Researcher: The target is a DUF7674 domain-containing protein from Bacteroidota, possibly just one domain of it. Its sequence is MKNQVTTVYKQAERFAEITKKAIITGNITRAKKCLDLAERLFATGSQETKNAISNVYIFSVSSFMELRHCSISNLFPKLLKAEYIKQINTSGV

The starting design is an 89-residue minibinder: DEDEVVKELKEILKELKKDNPNPEVFDELEAAIERYLNSGDKEAAIRALIKLIKQLFKVHSPFGRAIFELILDIILEYDRRRRRRRRRR

The predicted pose of the binder on its target:
Amino acid sequence: MKNQVTTVYKQAERFAEITKKAIITGNITRAKKCLDLAERLFATGSQETKNAISNVYIFSVSSFMELRHCSISNLFPKLLKAEYIKQINTSGV
Amino acid sequence: DEDEVVKELKEILKELKKDNPNPEVFDELEAAIERYLNSGDKEAAIRALIKLIKQLFKVHSPFGRAIFELILDIILEYDRRRRRRRRRR
Repeated sequence: MKNQVTTVYKQAERFAEITKKAIITGNITRAKKCLDLAERLFATGSQETKNAISNVYIFSVSSFMELRHCSISNLFPKLLKAEYIKQINTSGV
Repeated sequence: DEDEVVKELKEILKELKKDNPNPEVFDELEAAIERYLNSGDKEAAIRALIKLIKQLFKVHSPFGRAIFELILDIILEYDRRRRRRRRRR
């Protein structure tokens, strides 16, 4: 159990790094492909997979984009954008 | 150009292997990519590479399949660019 949970969160972490690399190099087509794949995982995945996308992938990519002043609303697909908005509303007291 | 796409693939594979309990899957894929890049018969080599990726899709979790789908997209983009450069009209 421990190895499976670690592997899923590790995969989300690695996928976030791959997505951030595409964004920083200006490869928007690749960045959108990465985000579409993450959206499908979030939509159809197990609760463990959804948690990894929400808690690791979205958090990491959105934080990176905010620091770089990149438009999340133009890049994130519908479900990932909704989850991001939920996160900032929960944390913005 | 083509070196940038190959560099992108290698960076992705390196990232995916970090702290991965089953890195041999990515080593096998990396070897197949190298064979394609070095092949004198790119048409046969790309078909073999696609077949390997499709087999990997069947044995991995949805997260793993998404990652292999990304890799396939990059490889096919590289192959399309290679074919356009060699085509004459």

What does the site look like?

Modeller: It is mostly helical, with hydrophobic target residues such as Phe15, Ile18, Leu37 and Leu41 among the charged Arg14, Arg30, Lys33 and Arg40. The binder meets it with helix 1, the following loop and helix 4. Every structure and outcome here is a computed prediction, untested by experiment.

Researcher: What does D19G do, in the loop after binder helix 1?

Modeller: Predicted binding is essentially unchanged. Binder Asp19 forms a salt bridge with target Arg14, whereas glycine only grazes Lys10 and Arg14. Binder Lys18 gains a backbone hydrogen bond to Arg14, which may compensate. The starting design remains the current lead.

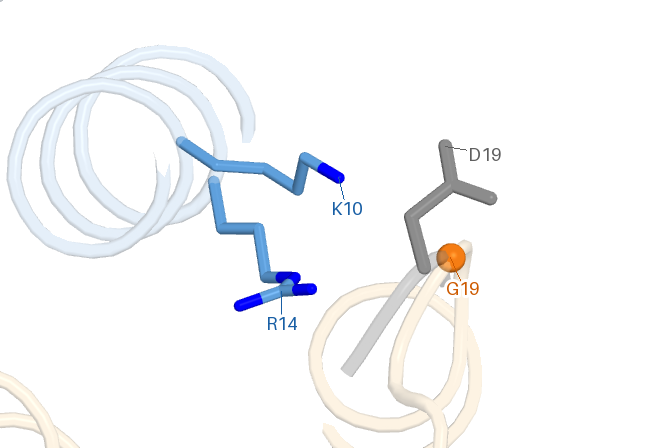
D19G near target Lys10 and Arg14, with the old side chain gray, the new one orange and target residues blue. Only one of the repeated predictions is pictured each time, with dashes for its possible hydrogen bonds; the text follows the consensus of the predictions, so the two can differ.

Researcher: And E15A in helix 1 together with L70W in helix 4?

Modeller: That variant is expected to be a far weaker binder. In the lead, Glu15 lies against target Arg14, Glu17 and Ile18, pairing with the arginine's charge, and Leu70 rests on target Cys34 and Leu37. The variant cannot be placed with confidence. Alanine may give up useful packing, or tryptophan may be too bulky, but the effects cannot be separated.

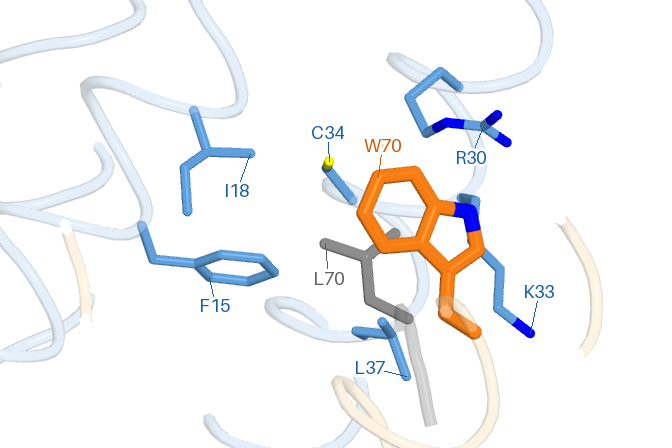
L70W laid onto the earlier design's pose, near target Phe15, Cys34 and Leu37.

Researcher: What about D19N in the loop with F63I in helix 4?

Modeller: The pair is predicted to improve binding and becomes the current lead. Asn19 trades the salt bridge to target Arg14 for a backbone hydrogen bond, and binder Leu16 and Lys18 gain such bonds too. Ile63 keeps phenylalanine's contacts with target Gln11, Ala12, Phe15 and Leu41 and adds Val8 and Thr49. A compact, branched side chain may seat better there, though neither swap can claim the credit alone.

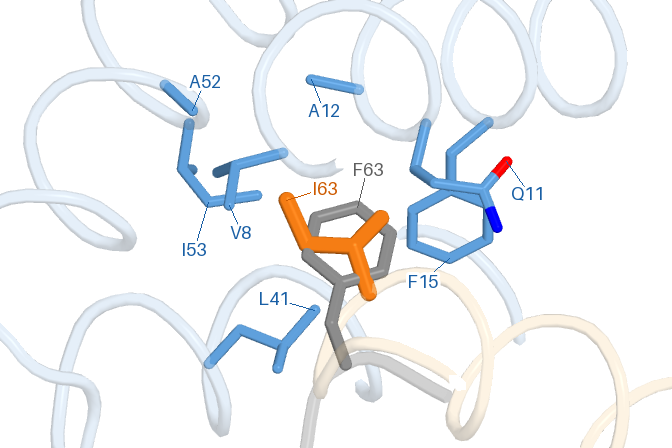
F63I among target Val8, Gln11, Ala12, Phe15 and Leu41.

Researcher: How does E11H fare, in helix 1?

Modeller: It is expected to be a stronger binder. Binder Glu11 hardly reaches target Lys21, while histidine packs against both Ile18 and Lys21. Its ring plausibly covers their nonpolar carbons better than a carboxylate can. The hydrogen bond from binder Asn19 disappears, but this variant is now the current lead, carrying D19N and F63I along.

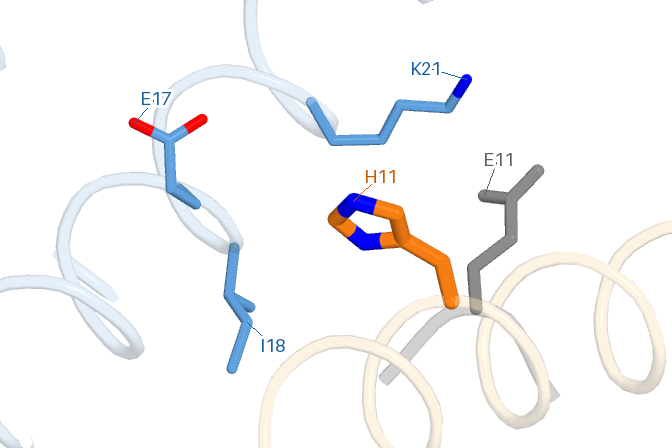
E11H beside target Glu17, Ile18 and Lys21.

Researcher: What happens with I74A, in helix 4?

Modeller: This swap is predicted to impair binding severely. Binder Ile74 lies against target Arg30, which alanine scarcely reaches, and binder Leu70 loses its contact with that arginine too. Arginine has a hydrocarbon stem beneath its charged tip, and the result suggests that covering it matters.

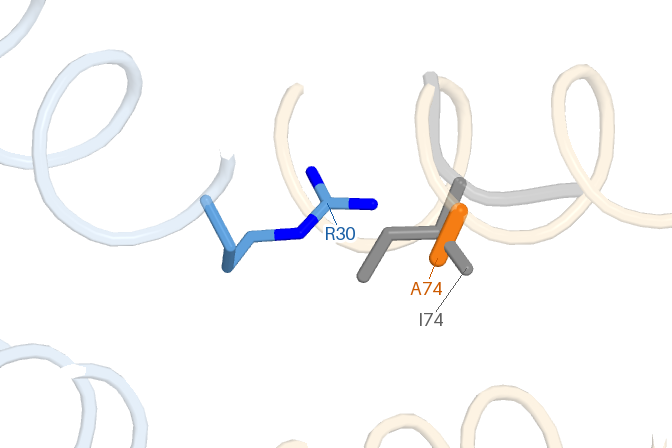
I74A next to target Arg30.

Researcher: And N20T in the loop, combined with E69R in helix 4?

Modeller: Expect a much weaker binder. Thr20 makes a hydrogen bond to target Arg14, which Asn20 only brushes. However, Glu69's salt bridge to target Arg40 is gone, and Arg69 makes just a glancing contact with Leu37. Putting a positive charge near Arg40 is the likelier cause, although neither swap appears alone.

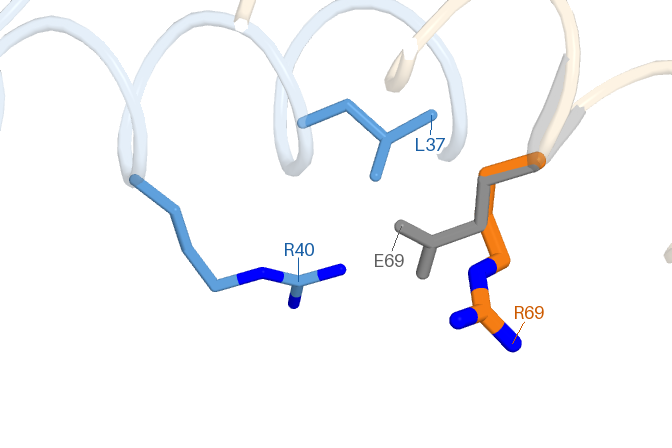
E69R near target Leu37 and Arg40.

Researcher: What does L70V do?

Modeller: It leaves predicted binding about level, so the lead stays. Binder Leu70 touches target Arg30, Cys34 and Leu37, and the shorter valine keeps only Cys34. Neighbours adjust: binder Ala66 meets target Phe15, and binder Asp73 moves its salt bridge from Lys33 to Arg30. Such shifts may offset the lost reach.

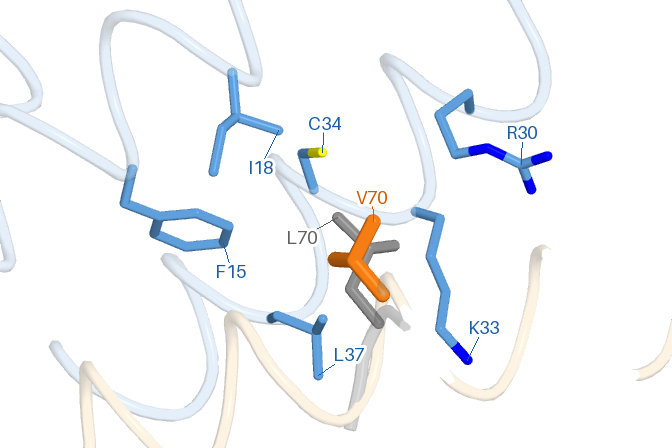
L70V facing target Arg30, Cys34 and Leu37.

Researcher: How about S61D, in the loop before helix 4, with I63L?

Modeller: The variant is expected to bind about as well as the lead. Binder Ser61 skims target Val8 and Gln11, whereas aspartate packs against Gln11 and hydrogen-bonds to it. Leu63 fills much the same hydrophobic patch as isoleucine, exchanging target Thr49 for Leu41. Both swaps may be neutral, or they may cancel. Neither is kept.

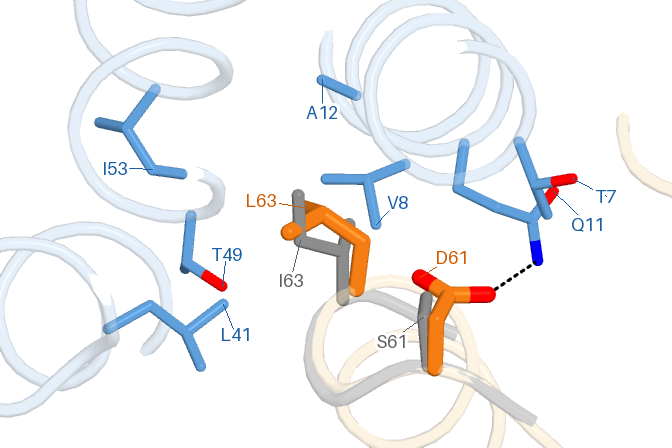
S61D and I63L near target Val8, Gln11, Ala12, Leu41 and Ile53.

Researcher: What about L16R, in helix 1?

Modeller: It is predicted to impair binding greatly. Binder Leu16 makes a backbone hydrogen bond to target Arg14, and with arginine there is no reliable pose to inspect. A backbone bond alone does not explain a need for leucine. The new charge may repel Arg14, or leucine may support the binder's own fold.

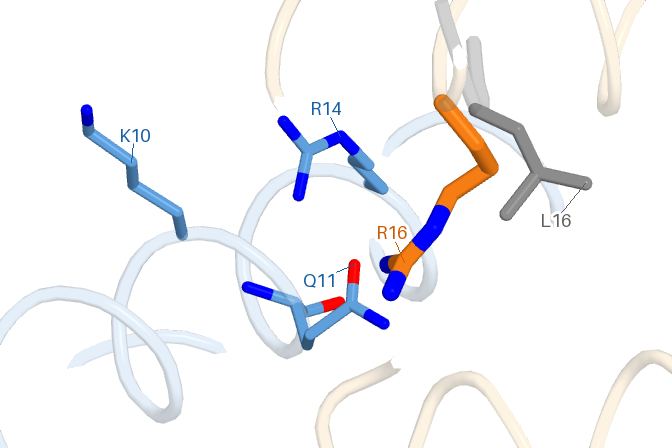
L16R laid onto the earlier design's pose, near target Lys10, Gln11 and Arg14.

Researcher: And I74D?

Modeller: A far weaker binder is expected. Aspartate forms a salt bridge with target Arg30 in place of isoleucine's packing. Meanwhile binder Glu8 loses its hold on Arg30, and binder His11 comes away from target Ile18. Taken with I74A, this suggests that position 74 needs hydrophobic bulk, for which an opposite charge is no substitute.

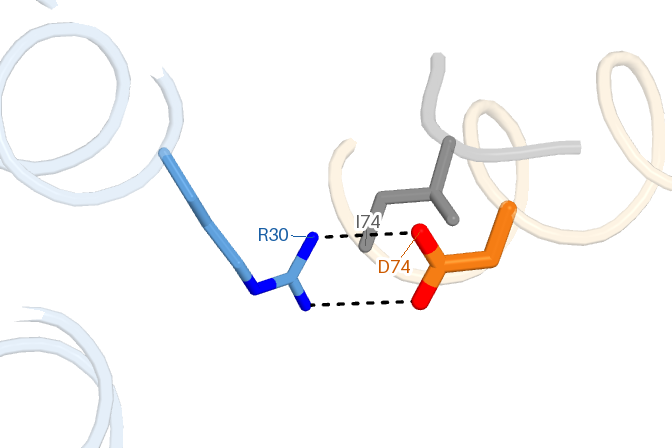
I74D next to target Arg30.

Researcher: What does E15Q do?

Modeller: Predicted binding holds steady, and the lead is unchanged. Like glutamate, binder Gln15 packs against target Glu17 and Ile18 and makes a backbone hydrogen bond to Arg14. It removes a close approach between like charges at Glu17, but that repulsion apparently costs little.

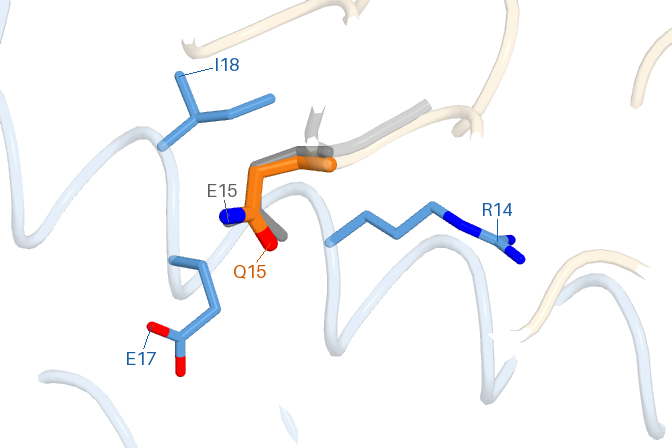
E15Q beside target Arg14, Glu17 and Ile18.

Researcher: And E15D at the same position?

Modeller: That swap is predicted to impair binding. Aspartate keeps the backbone bond and gains a salt bridge to target Lys21, but it no longer packs against Glu17 and Ile18. Binder His11 also loses Ile18. Since glutamine is tolerated and aspartate is one carbon shorter, length seems to matter more here than charge.

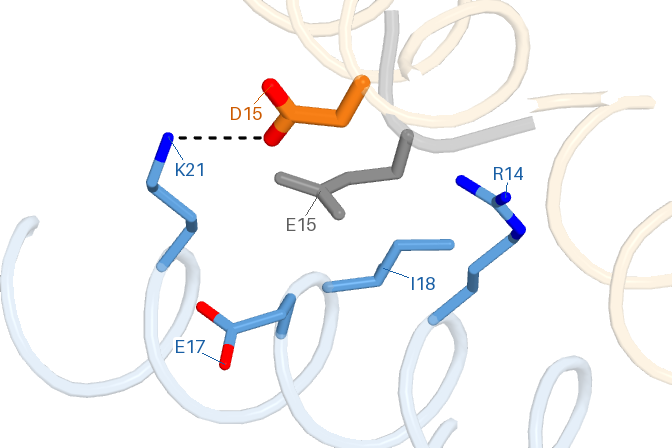
E15D among target Arg14, Glu17, Ile18 and Lys21.

Researcher: What about E15G with I63L?

Modeller: This variant is expected to be a much weaker binder. Gly15 gives up glutamate's packing and is left grazing target Arg14. Leu63 touches target Gln11, Ala12 and Leu41, but lacks isoleucine's contacts with Phe15, Thr49 and Ile53. Because I63L is tolerated alongside S61D, suspicion falls on glycine, which can also destabilize a helix. That remains an inference.

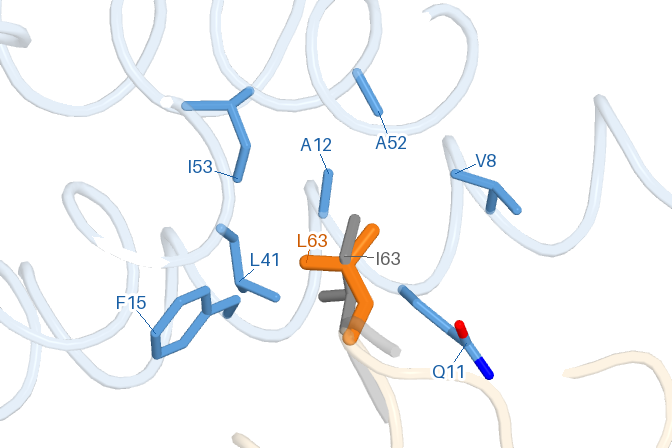
I63L among target Gln11, Ala12, Phe15, Leu41 and Ile53.

Researcher: How does A66V fare, in helix 4?

Modeller: No real change in binding is predicted. Binder Ala66 sits just at the edge of target Leu37 and Leu41, while valine packs against both and against Phe15. Binder Ile63 loses target Ile53, though, so the packing may simply be redistributed. The lead keeps alanine.

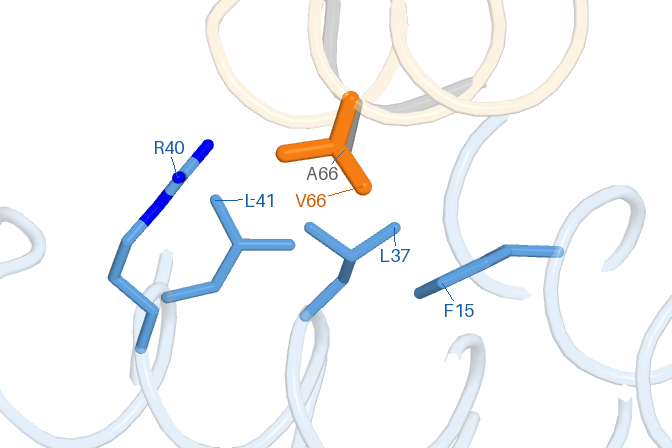
A66V near target Phe15, Leu37, Arg40 and Leu41.

Researcher: And H11F?

Modeller: It is expected to match the lead, without replacing it. Phenylalanine keeps histidine's contacts with target Ile18 and Lys21 and adds Glu17. That fits the idea that a flat ring is what helps, with histidine's nitrogens being dispensable.

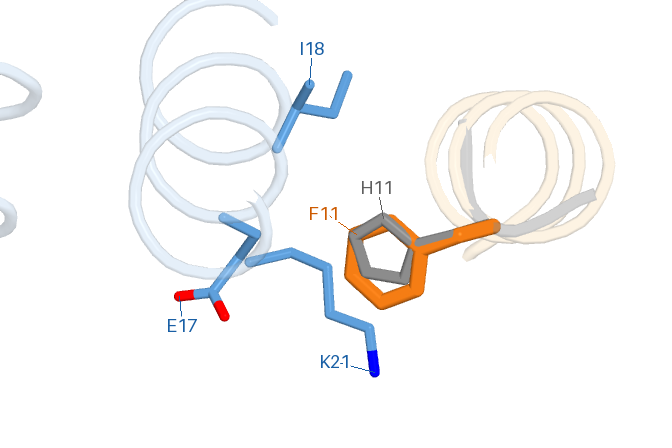
H11F beside target Glu17, Ile18 and Lys21.

Researcher: What does S61G do?

Modeller: It is predicted to improve binding and becomes the current lead. Binder Ser61 only brushes target Val8 and Gln11, and glycine makes no lasting contact, so contacts do not explain the gain. Glycine can adopt backbone angles that other residues find costly, which might ease the turn into helix 4.

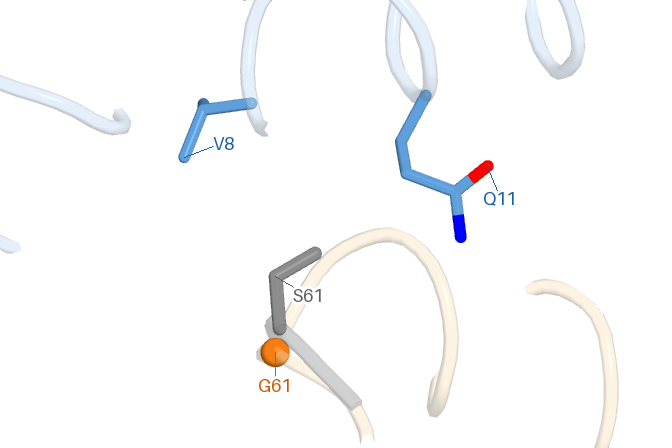
S61G near target Val8 and Gln11.

Researcher: Which design is best overall?

Modeller: The one carrying E11H, D19N, S61G and F63I. It has a confidently modelled interface and is expected to be a far stronger binder than the start. Its sequence is DEDEVVKELKHILKELKKNNPNPEVFDELEAAIERYLNSGDKEAAIRALIKLIKQLFKVHGPIGRAIFELILDIILEYDRRRRRRRRRR

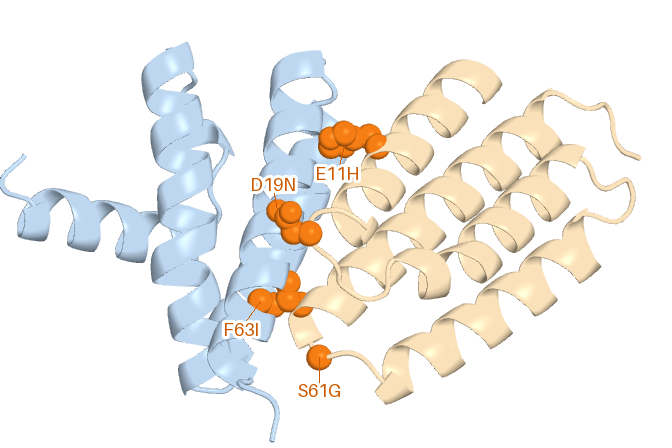
The final complex, with the target pale blue, the binder pale orange and side chains that differ from the start as orange spheres.

Researcher: So what does this target want from a binder?

Modeller: The predictions favor a hydrophobic face on binder helix 4. Ile63 sits against target Ala12, Phe15 and Ile53, Ile67 against Phe15 and Ile18, and Leu70 against Cys34 and Leu37, with valine tolerated at 70. Ile74 should stay to cover target Arg30. Acidic binder residues border that face: Glu8 and Glu77 pair with target Arg30, Asp73 with Lys33, and Glu69 with Arg40.

On helix 1, they favor a ring at position 11 and the length of glutamate or glutamine at 15, both joining Ile12 against target Ile18. Leu16 and Lys18 hold target Arg14 through backbone hydrogen bonds, and glycine suits the loop at 61.

They argue against alanine or aspartate at 74, a shorter side chain at 15 and arginine at 16. Arginine at 69 and tryptophan at 70 are also suspect, though each appears only in a pair. Above all, avoid trading away packing for a new salt bridge.